# Substitutions in a minibinder against a thioredoxin domain-containing protein

The target is a thioredoxin domain-containing protein from Cyanobacteriota.

Target sequence: MNRPGSLRTLLLVGLSTTVALFSGASATAGGGLGSPSESSSPHVGQPLKPSGPEQLALSEHLRRRGAQFYGAWWCPACFQQKNLFGQEAGNRLPYVECDKTDAGRARCQAAGILGYPTWDLPGKPRLEGVQTLEELKAWSEYGKAPAAR

Starting binder: GFLEKIEENYEELLEKLEEKEPETVEELVEIIYEFIMEKKGDYSKEELKNMMMTFHYFLLPGENGVYKLSDNEYKEFQEKFKEVVIRLMKQ

The predicted pose of the binder on its target:
Amino acid sequence: MNRPGSLRTLLLVGLSTTVALFSGASATAGGGLGSPSESSSPHVGQPLKPSGPEQLALSEHLRRRGAQFYGAWWCPACFQQKNLFGQEAGNRLPYVECDKTDAGRARCQAAGILGYPTWDLPGKPRLEGVQTLEELKAWSEYGKAPAAR
Amino acid sequence: GFLEKIEENYEELLEKLEEKEPETVEELVEIIYEFIMEKKGDYSKEELKNMMMTFHYFLLPGENGVYKLSDNEYKEFQEKFKEVVIRLMKQ
Repeated sequence: MNRPGSLRTLLLVGLSTTVALFSGASATAGGGLGSPSESSSPHVGQPLKPSGPEQLALSEHLRRRGAQFYGAWWCPACFQQKNLFGQEAGNRLPYVECDKTDAGRARCQAAGILGYPTWDLPGKPRLEGVQTLEELKAWSEYGKAPAAR
Repeated sequence: GFLEKIEENYEELLEKLEEKEPETVEELVEIIYEFIMEKKGDYSKEELKNMMMTFHYFLLPGENGVYKLSDNEYKEFQEKFKEVVIRLMKQ
């Protein structure tokens, strides 16, 4: 029992922790449709809950600003990122698939994508890794008038 | 709906993890993969992938995550997890 692995410590916590830890997951309409869609649906999986108004508005804002969400169909962090938006907003993110076709791989390599997920927006530093909604709002200047350009 | 089925399978996975007590990231990932493969007759490949992704999301980090991994363990977990997701979809 005294092997100092992080897994054992976490399992002891898991013993006292029921599925109730994600009680907010019960409101999802379901329908995990796994069919790939190259134009409008990311292939990373179906988000667990329906989108709320904040998630919908942010997704629309990111699309309107020309943001891009680089990811890969096998990428759990990309699923985590999409899941933060909920079903409707997550399926409308400006997703770029980097690892399903040779053309996608070449595109992301040419763009200098080093890992997934990566958020890109002209005029802003790239963000690597999963971002909270608040981080994306700040980064994309959500709720601010677009600069006159 | 499918989320309820994912939640039911996740509870079953947690019981298996408690029983098997994986000591390494590789063992943890293989237990997840073997569990998913036991469900092949009941779900499509895309449903199994979504289930795996959801398990990853539930098991790893957050306020009360089941596993808290060092940075090196997390990197290894992501690499091994990618391998088994790809393996699943090649079935």

All structures and binding effects described here are computed predictions, not measurements.

## Q78D

Does Q78D weaken the starting design's binding?

Result: No, it is predicted to strengthen it. In binder helix 4, Gln78 only grazes target Pro76, and Asp78 has no lasting contact. The binder shifts on the target, but the contacts do not explain the gain. This variant becomes the baseline.

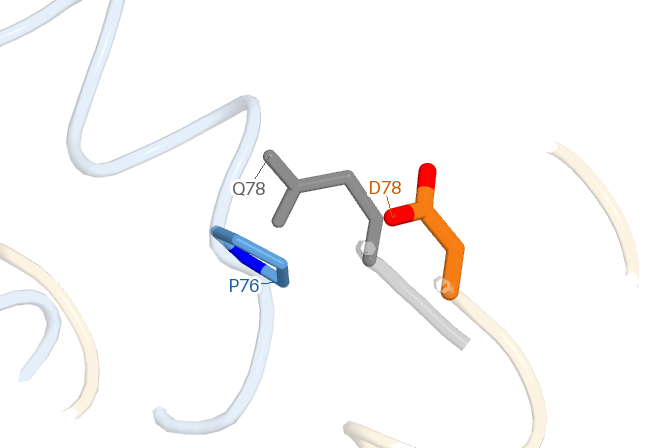
Q78D beside target Pro76, with the old side chain gray, the new one orange and target residues blue. These views use one predicted model apiece and draw its polar contacts as dashes; some don't hold up in repeat predictions, and the text doesn't count them.

## L3E and E21D

Is L3E with E21D positive, negative, or null for affinity?

Result: Negative, by prediction. Binder Glu3, in helix 1, still lies against target Leu48, putting a charge beside a hydrophobic side chain. In a shifted pose, binder loop residue Asp21 gains a salt bridge to target Arg3 and a hydrogen bond to the Ser6 backbone. Neither substitution can be blamed alone, and the baseline stays.

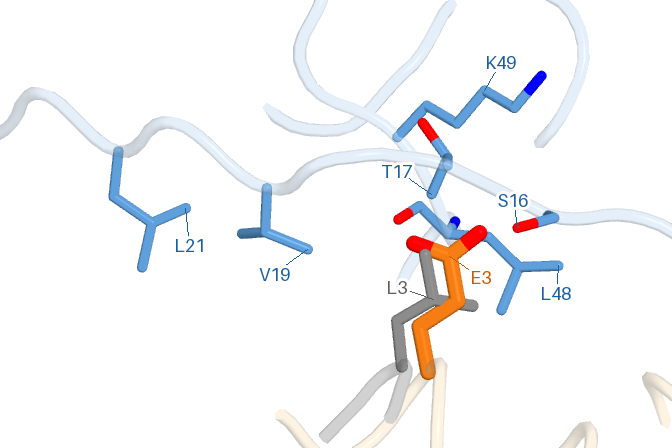
L3E with target residues including Val19, Leu21 and Leu48.

## L3E and K49H

Does the L3E, K49H variant lose affinity for the target?

Result: No, predicted affinity is about preserved. The pose shifts, and binder Glu3 only brushes target Leu48. In binder helix 3, His49 keeps lysine's contacts with target Trp73 and trades a hydrogen bond to the His43 backbone for packing against Val44. The effects may be small or may cancel. Neither substitution is kept.

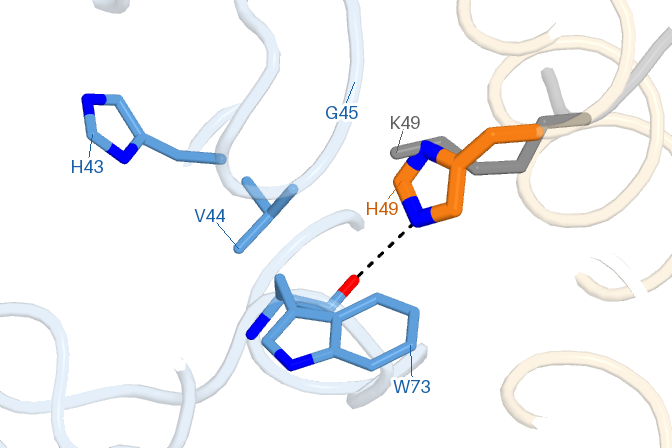
K49H with target His43, Val44, Gly45 and Trp73.

## N50D, D78E, F81L and K82T

Do N50D, D78E, F81L and K82T together weaken binding?

Result: Yes, they are predicted to. In helix 3, binder Asn50 rests on target Gly45 and Gln46 and hydrogen-bonds to the Gln46 backbone, whereas Asp50 hardly reaches that loop in the shifted pose. Binder Lys49 also loses its hydrogen bond to target Trp73. The helix 4 substitutions change their contacts little, so position 50 is a suspect, though not isolated. The baseline stays.

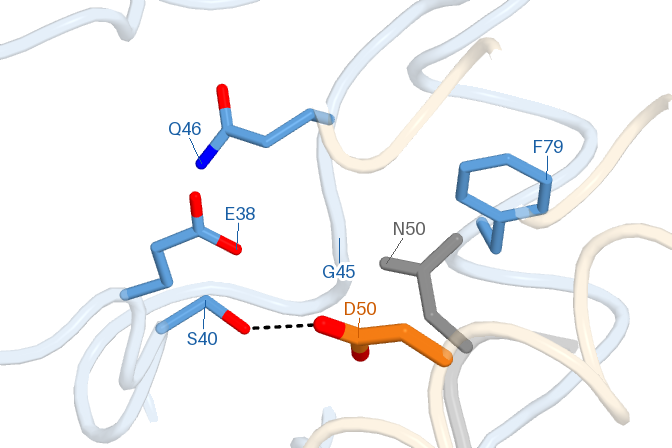
N50D with target residues including Ser40, Gly45 and Gln46.

## K5E, L17I, T54V and P61G

How do K5E, L17I, T54V and P61G together rate for affinity: positive, negative, or null?

Result: Positive, as modelled. In helix 3, binder Val54 keeps threonine's contact with target Leu48 and adds Phe79, while binder Tyr57 settles against Leu48 as the pose shifts. Replacing a hydroxyl with a methyl plausibly suits this hydrophobic patch. The other substituted residues make no lasting target contact here but may still contribute. All four enter the baseline.

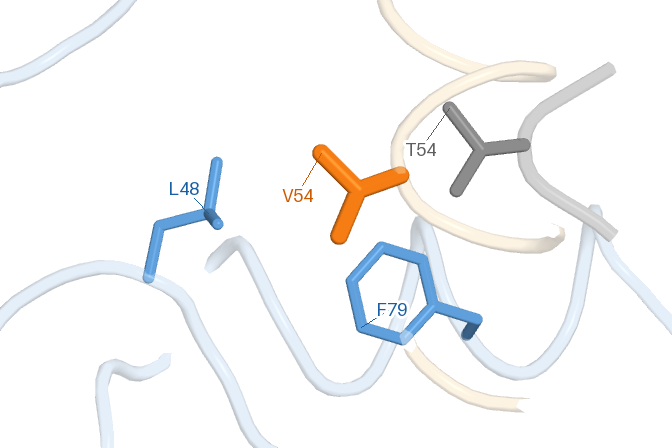
T54V with target Leu48 and Phe79.

## N50T

Does the N50T variant lose affinity for the target?

Result: Yes, the predicted loss is large. Binder Thr50 leans on target Phe79, giving up asparagine's packing and hydrogen bond at Gly45 and Gln46. Binder Tyr57 and Phe58 both leave target Leu48, and new contacts with target Phe22 and Asp99 do not compensate. Threonine branches close to the backbone and may fit this loop poorly. The baseline keeps Asn50.

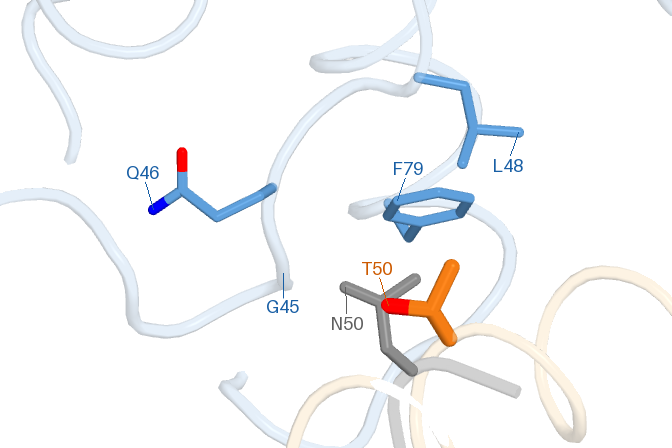
N50T with target Gly45, Gln46, Leu48 and Phe79.

## Y67F

Does Y67F weaken binding?

Result: No, predicted binding looks unaffected. Binder loop residue Tyr67 skims target Leu10, while Phe67 sits against Leu7 and Leu10. The hydroxyl seems dispensable beside these leucines, but the closer packing brings no clear benefit, so Tyr67 stays.

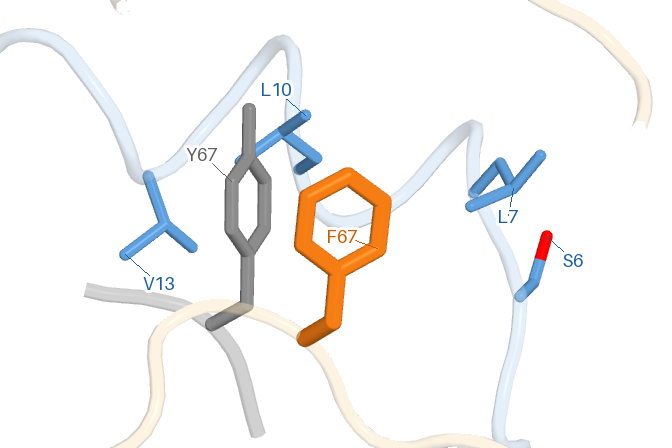
Y67F with target Ser6, Leu7, Leu10 and Val13.

## E23R

Is E23R positive, negative, or null for affinity?

Result: Strongly negative, by prediction. Binder loop residue Glu23 lightly touches target Arg3, Gly5 and Leu7. Arg23 holds no contact, and the binder adopts a different pose. Repulsion from target Arg3 and Arg8 is a plausible cause. The substitution is dropped.

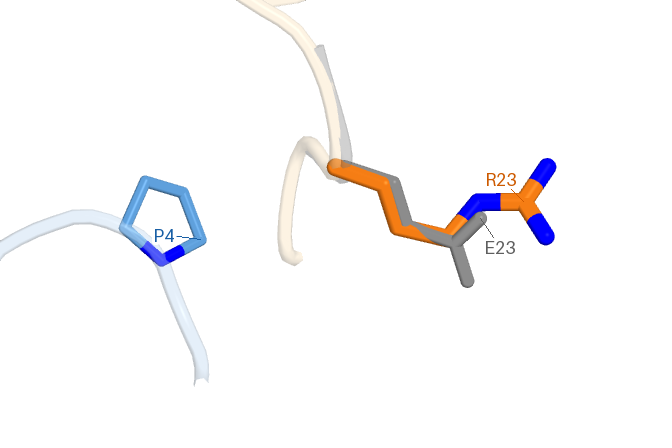
E23R near target Pro4, with the old binder laid onto the new pose.

## E21D and K49H

Does the E21D, K49H variant lose affinity for the target?

Result: No, it gains predicted affinity. Binder Glu21 has no stable partner, but the shorter Asp21 lies against target Arg8 and forms a salt bridge. Binder His49 again exchanges the hydrogen bond to target His43 for packing on Val44, while holding Trp73. Each substitution has otherwise appeared only with L3E, so the credit cannot be divided. Both enter the baseline.

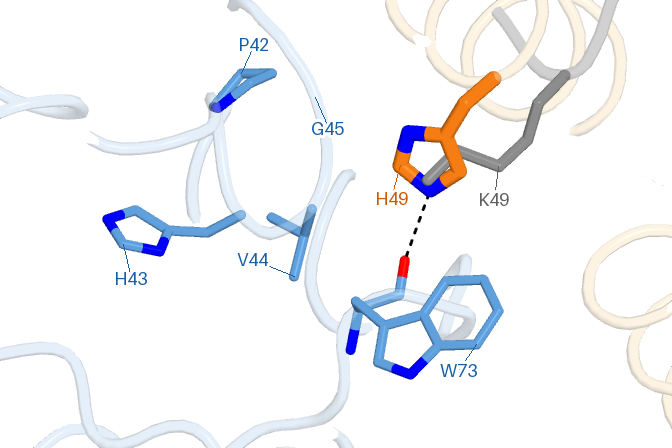
K49H with target residues including His43, Val44 and Trp73.

## D21Q

Does D21Q weaken binding?

Result: No, computed binding is about the same. Binder Gln21 loses the packing and salt bridge with target Arg8, and the pose shifts. That bridge therefore seems dispensable, which hints that His49 matters to the preceding gain. The baseline keeps Asp21.

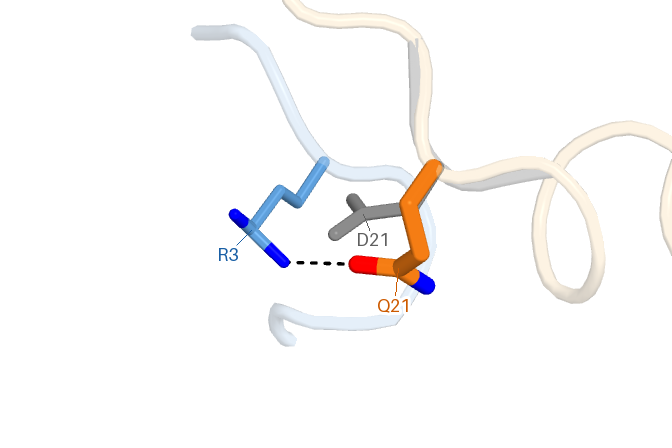
D21Q near target Arg3, with the old binder laid onto the new pose.

## V29A

How does V29A rate for affinity: positive, negative, or null?

Result: Null, as modelled. Neither valine nor alanine at this site in binder helix 2 engages the target. Binder Pro22 gains contact with target Leu7, to no evident effect. The baseline stays.

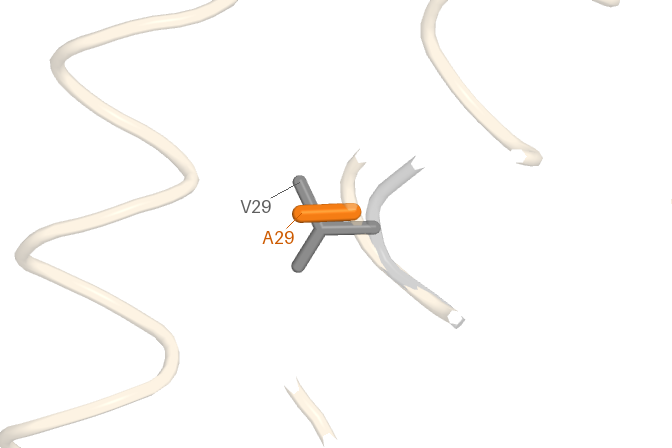
V29A, with no target residue close enough to draw.

## E18K and F58L

Does the E18K, F58L variant lose affinity for the target?

Result: Yes, predicted affinity is lost. In helix 3, binder Phe58 spans target Phe22 and Leu48, whereas Leu58 meets Thr18 and Phe22 but leaves Leu48. In helix 1, binder Lys18 gains contact with target Leu11 as binder Ile17 loses it. Losing the ring's reach may be the cost, though E18K could contribute. Neither is kept.

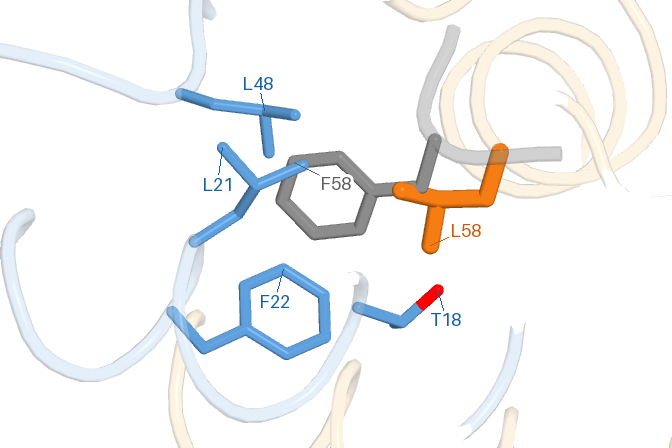
F58L with target Thr18, Leu21, Phe22 and Leu48.

## T24D, N50S, F58M and Y67K

Do T24D, N50S, F58M and Y67K together weaken binding?

Result: Yes, they are predicted to. Binder Ser50 keeps the hydrogen bond to target Gln46 but loses asparagine's packing, and binder Met58 moves from target Phe22 and Leu48 to Leu21. Binder Lys67 gives up tyrosine's contacts with target Leu7 and Leu11, and its loop neighbours also detach in the shifted pose. Binder position 24 remains peripheral. Lost packing at several sites probably adds up, and the baseline stays.

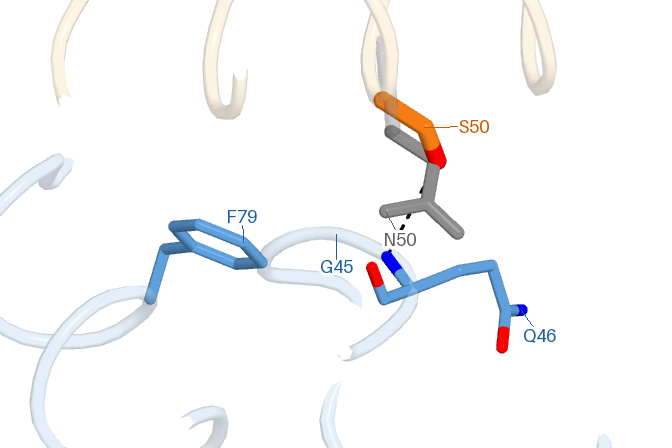
N50S with target Gly45, Gln46 and Phe79.

## E23Q

Is E23Q positive, negative, or null for affinity?

Result: Null, by prediction. In this baseline, binder Glu23 forms salt bridges with target Arg3 and Arg8, while Gln23 only grazes Asn2 and Leu7. Taken with E23R, this suggests that avoiding a bulky positive side chain matters more than keeping a negative one. Glu23 stays.

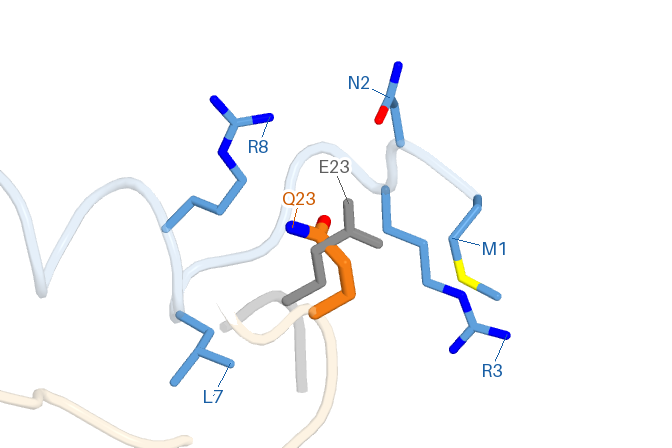
E23Q with target residues including Asn2, Arg3, Leu7 and Arg8.

## L3E and N50D

Does the L3E, N50D variant lose affinity for the target?

Result: No, computed affinity is about preserved. Binder Glu3 loosens its contact with target Leu48. Binder Asp50 loses the backbone hydrogen bond but, unlike in the earlier N50D variant, stays seated on target Gly45 and Gln46. Across the position 50 variants, outcomes seem to follow that packing more closely than the hydrogen bond. Neither substitution is kept.

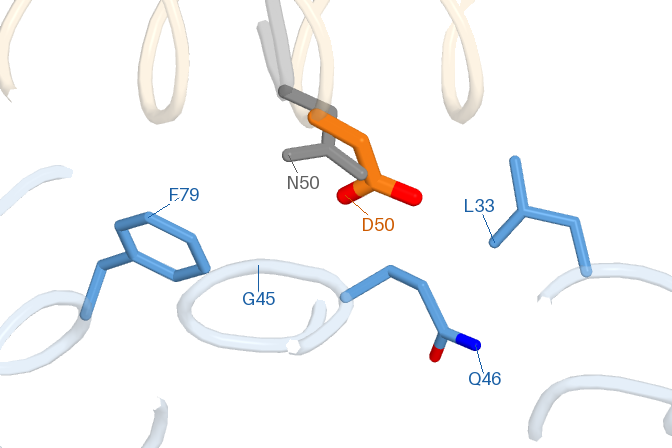
N50D with target Leu33, Gly45, Gln46 and Phe79.

## L14I, M53I, F58L and K82L

Do L14I, M53I, F58L and K82L together weaken binding?

Result: Yes, predicted binding is far weaker. The variant cannot be placed reliably, so its contacts are unknown. In the baseline, binder Leu14 meets target Leu15, Met53 meets target Trp74 and Phe79, Phe58 meets target Phe22 and Leu48, and Lys82 meets target Trp74. Reshaping them all may spoil the fit, even with hydrophobic replacements. None is kept.

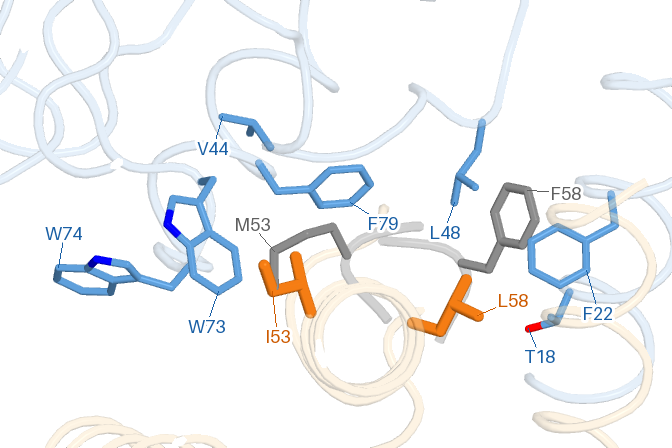
M53I and F58L with target residues including Phe22, Leu48, Trp74 and Phe79.

## E46K

How does E46K rate for affinity: positive, negative, or null?

Result: Null, as modelled. In binder helix 3, neither Glu46 nor Lys46 keeps contact with the target, which probably explains why the charge reversal is tolerated. The baseline stays.

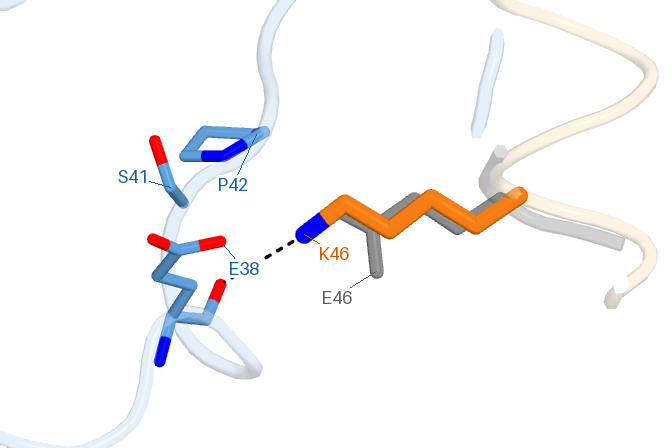
E46K with target Glu38, Ser41 and Pro42.

## What this target wants from a binder

The best design carries K5E, L17I, E21D, K49H, T54V, P61G and Q78D. It is predicted to bind far better than the start, with a confidently modelled interface.

Final binder: GFLEEIEENYEELLEKIEEKDPETVEELVEIIYEFIMEKKGDYSKEELHNMMMVFHYFLLGGENGVYKLSDNEYKEFDEKFKEVVIRLMKQ

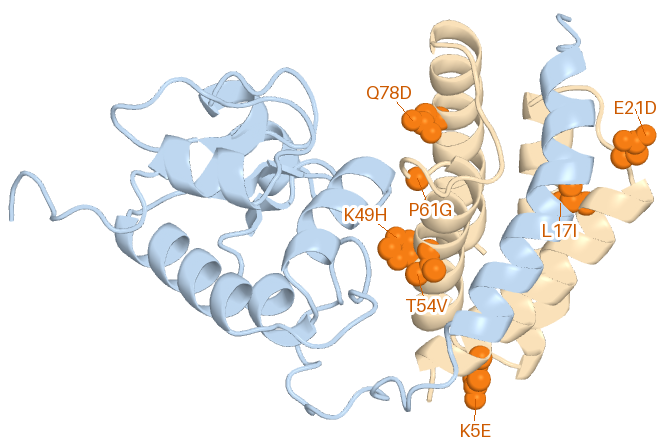
The final complex, with the target pale blue, the binder pale orange and side chains that differ from the start as orange spheres.

The predictions favor a largely hydrophobic face on binder helix 3. Met53, Val54, Tyr57 and Phe58 together cover target Phe22, Leu48, Trp74 and Phe79. Beside them, they favor histidine at binder position 49, against target Val44 and Trp73, and a compact polar residue such as Asn50 that stays seated on target Gly45 and Gln46.

Nonpolar packing continues on either side. Binder Phe81, Val85, Ile86 and Met89 cover target Trp73, Trp74 and Pro76. Binder Tyr10, Leu14, Ile17 and an aromatic residue at 67 line the target's N-terminal helix. Near target Arg3 and Arg8, binder positions 21 and 23 suit acidic residues, though either tolerates glutamine.

The predictions disfavor arginine at binder position 23 and threonine at 50 most clearly. Replacing Phe58 or putting lysine at 67 also looks risky, although that evidence comes only from combined substitutions. Overall, they favor preserving close packing over adding salt bridges.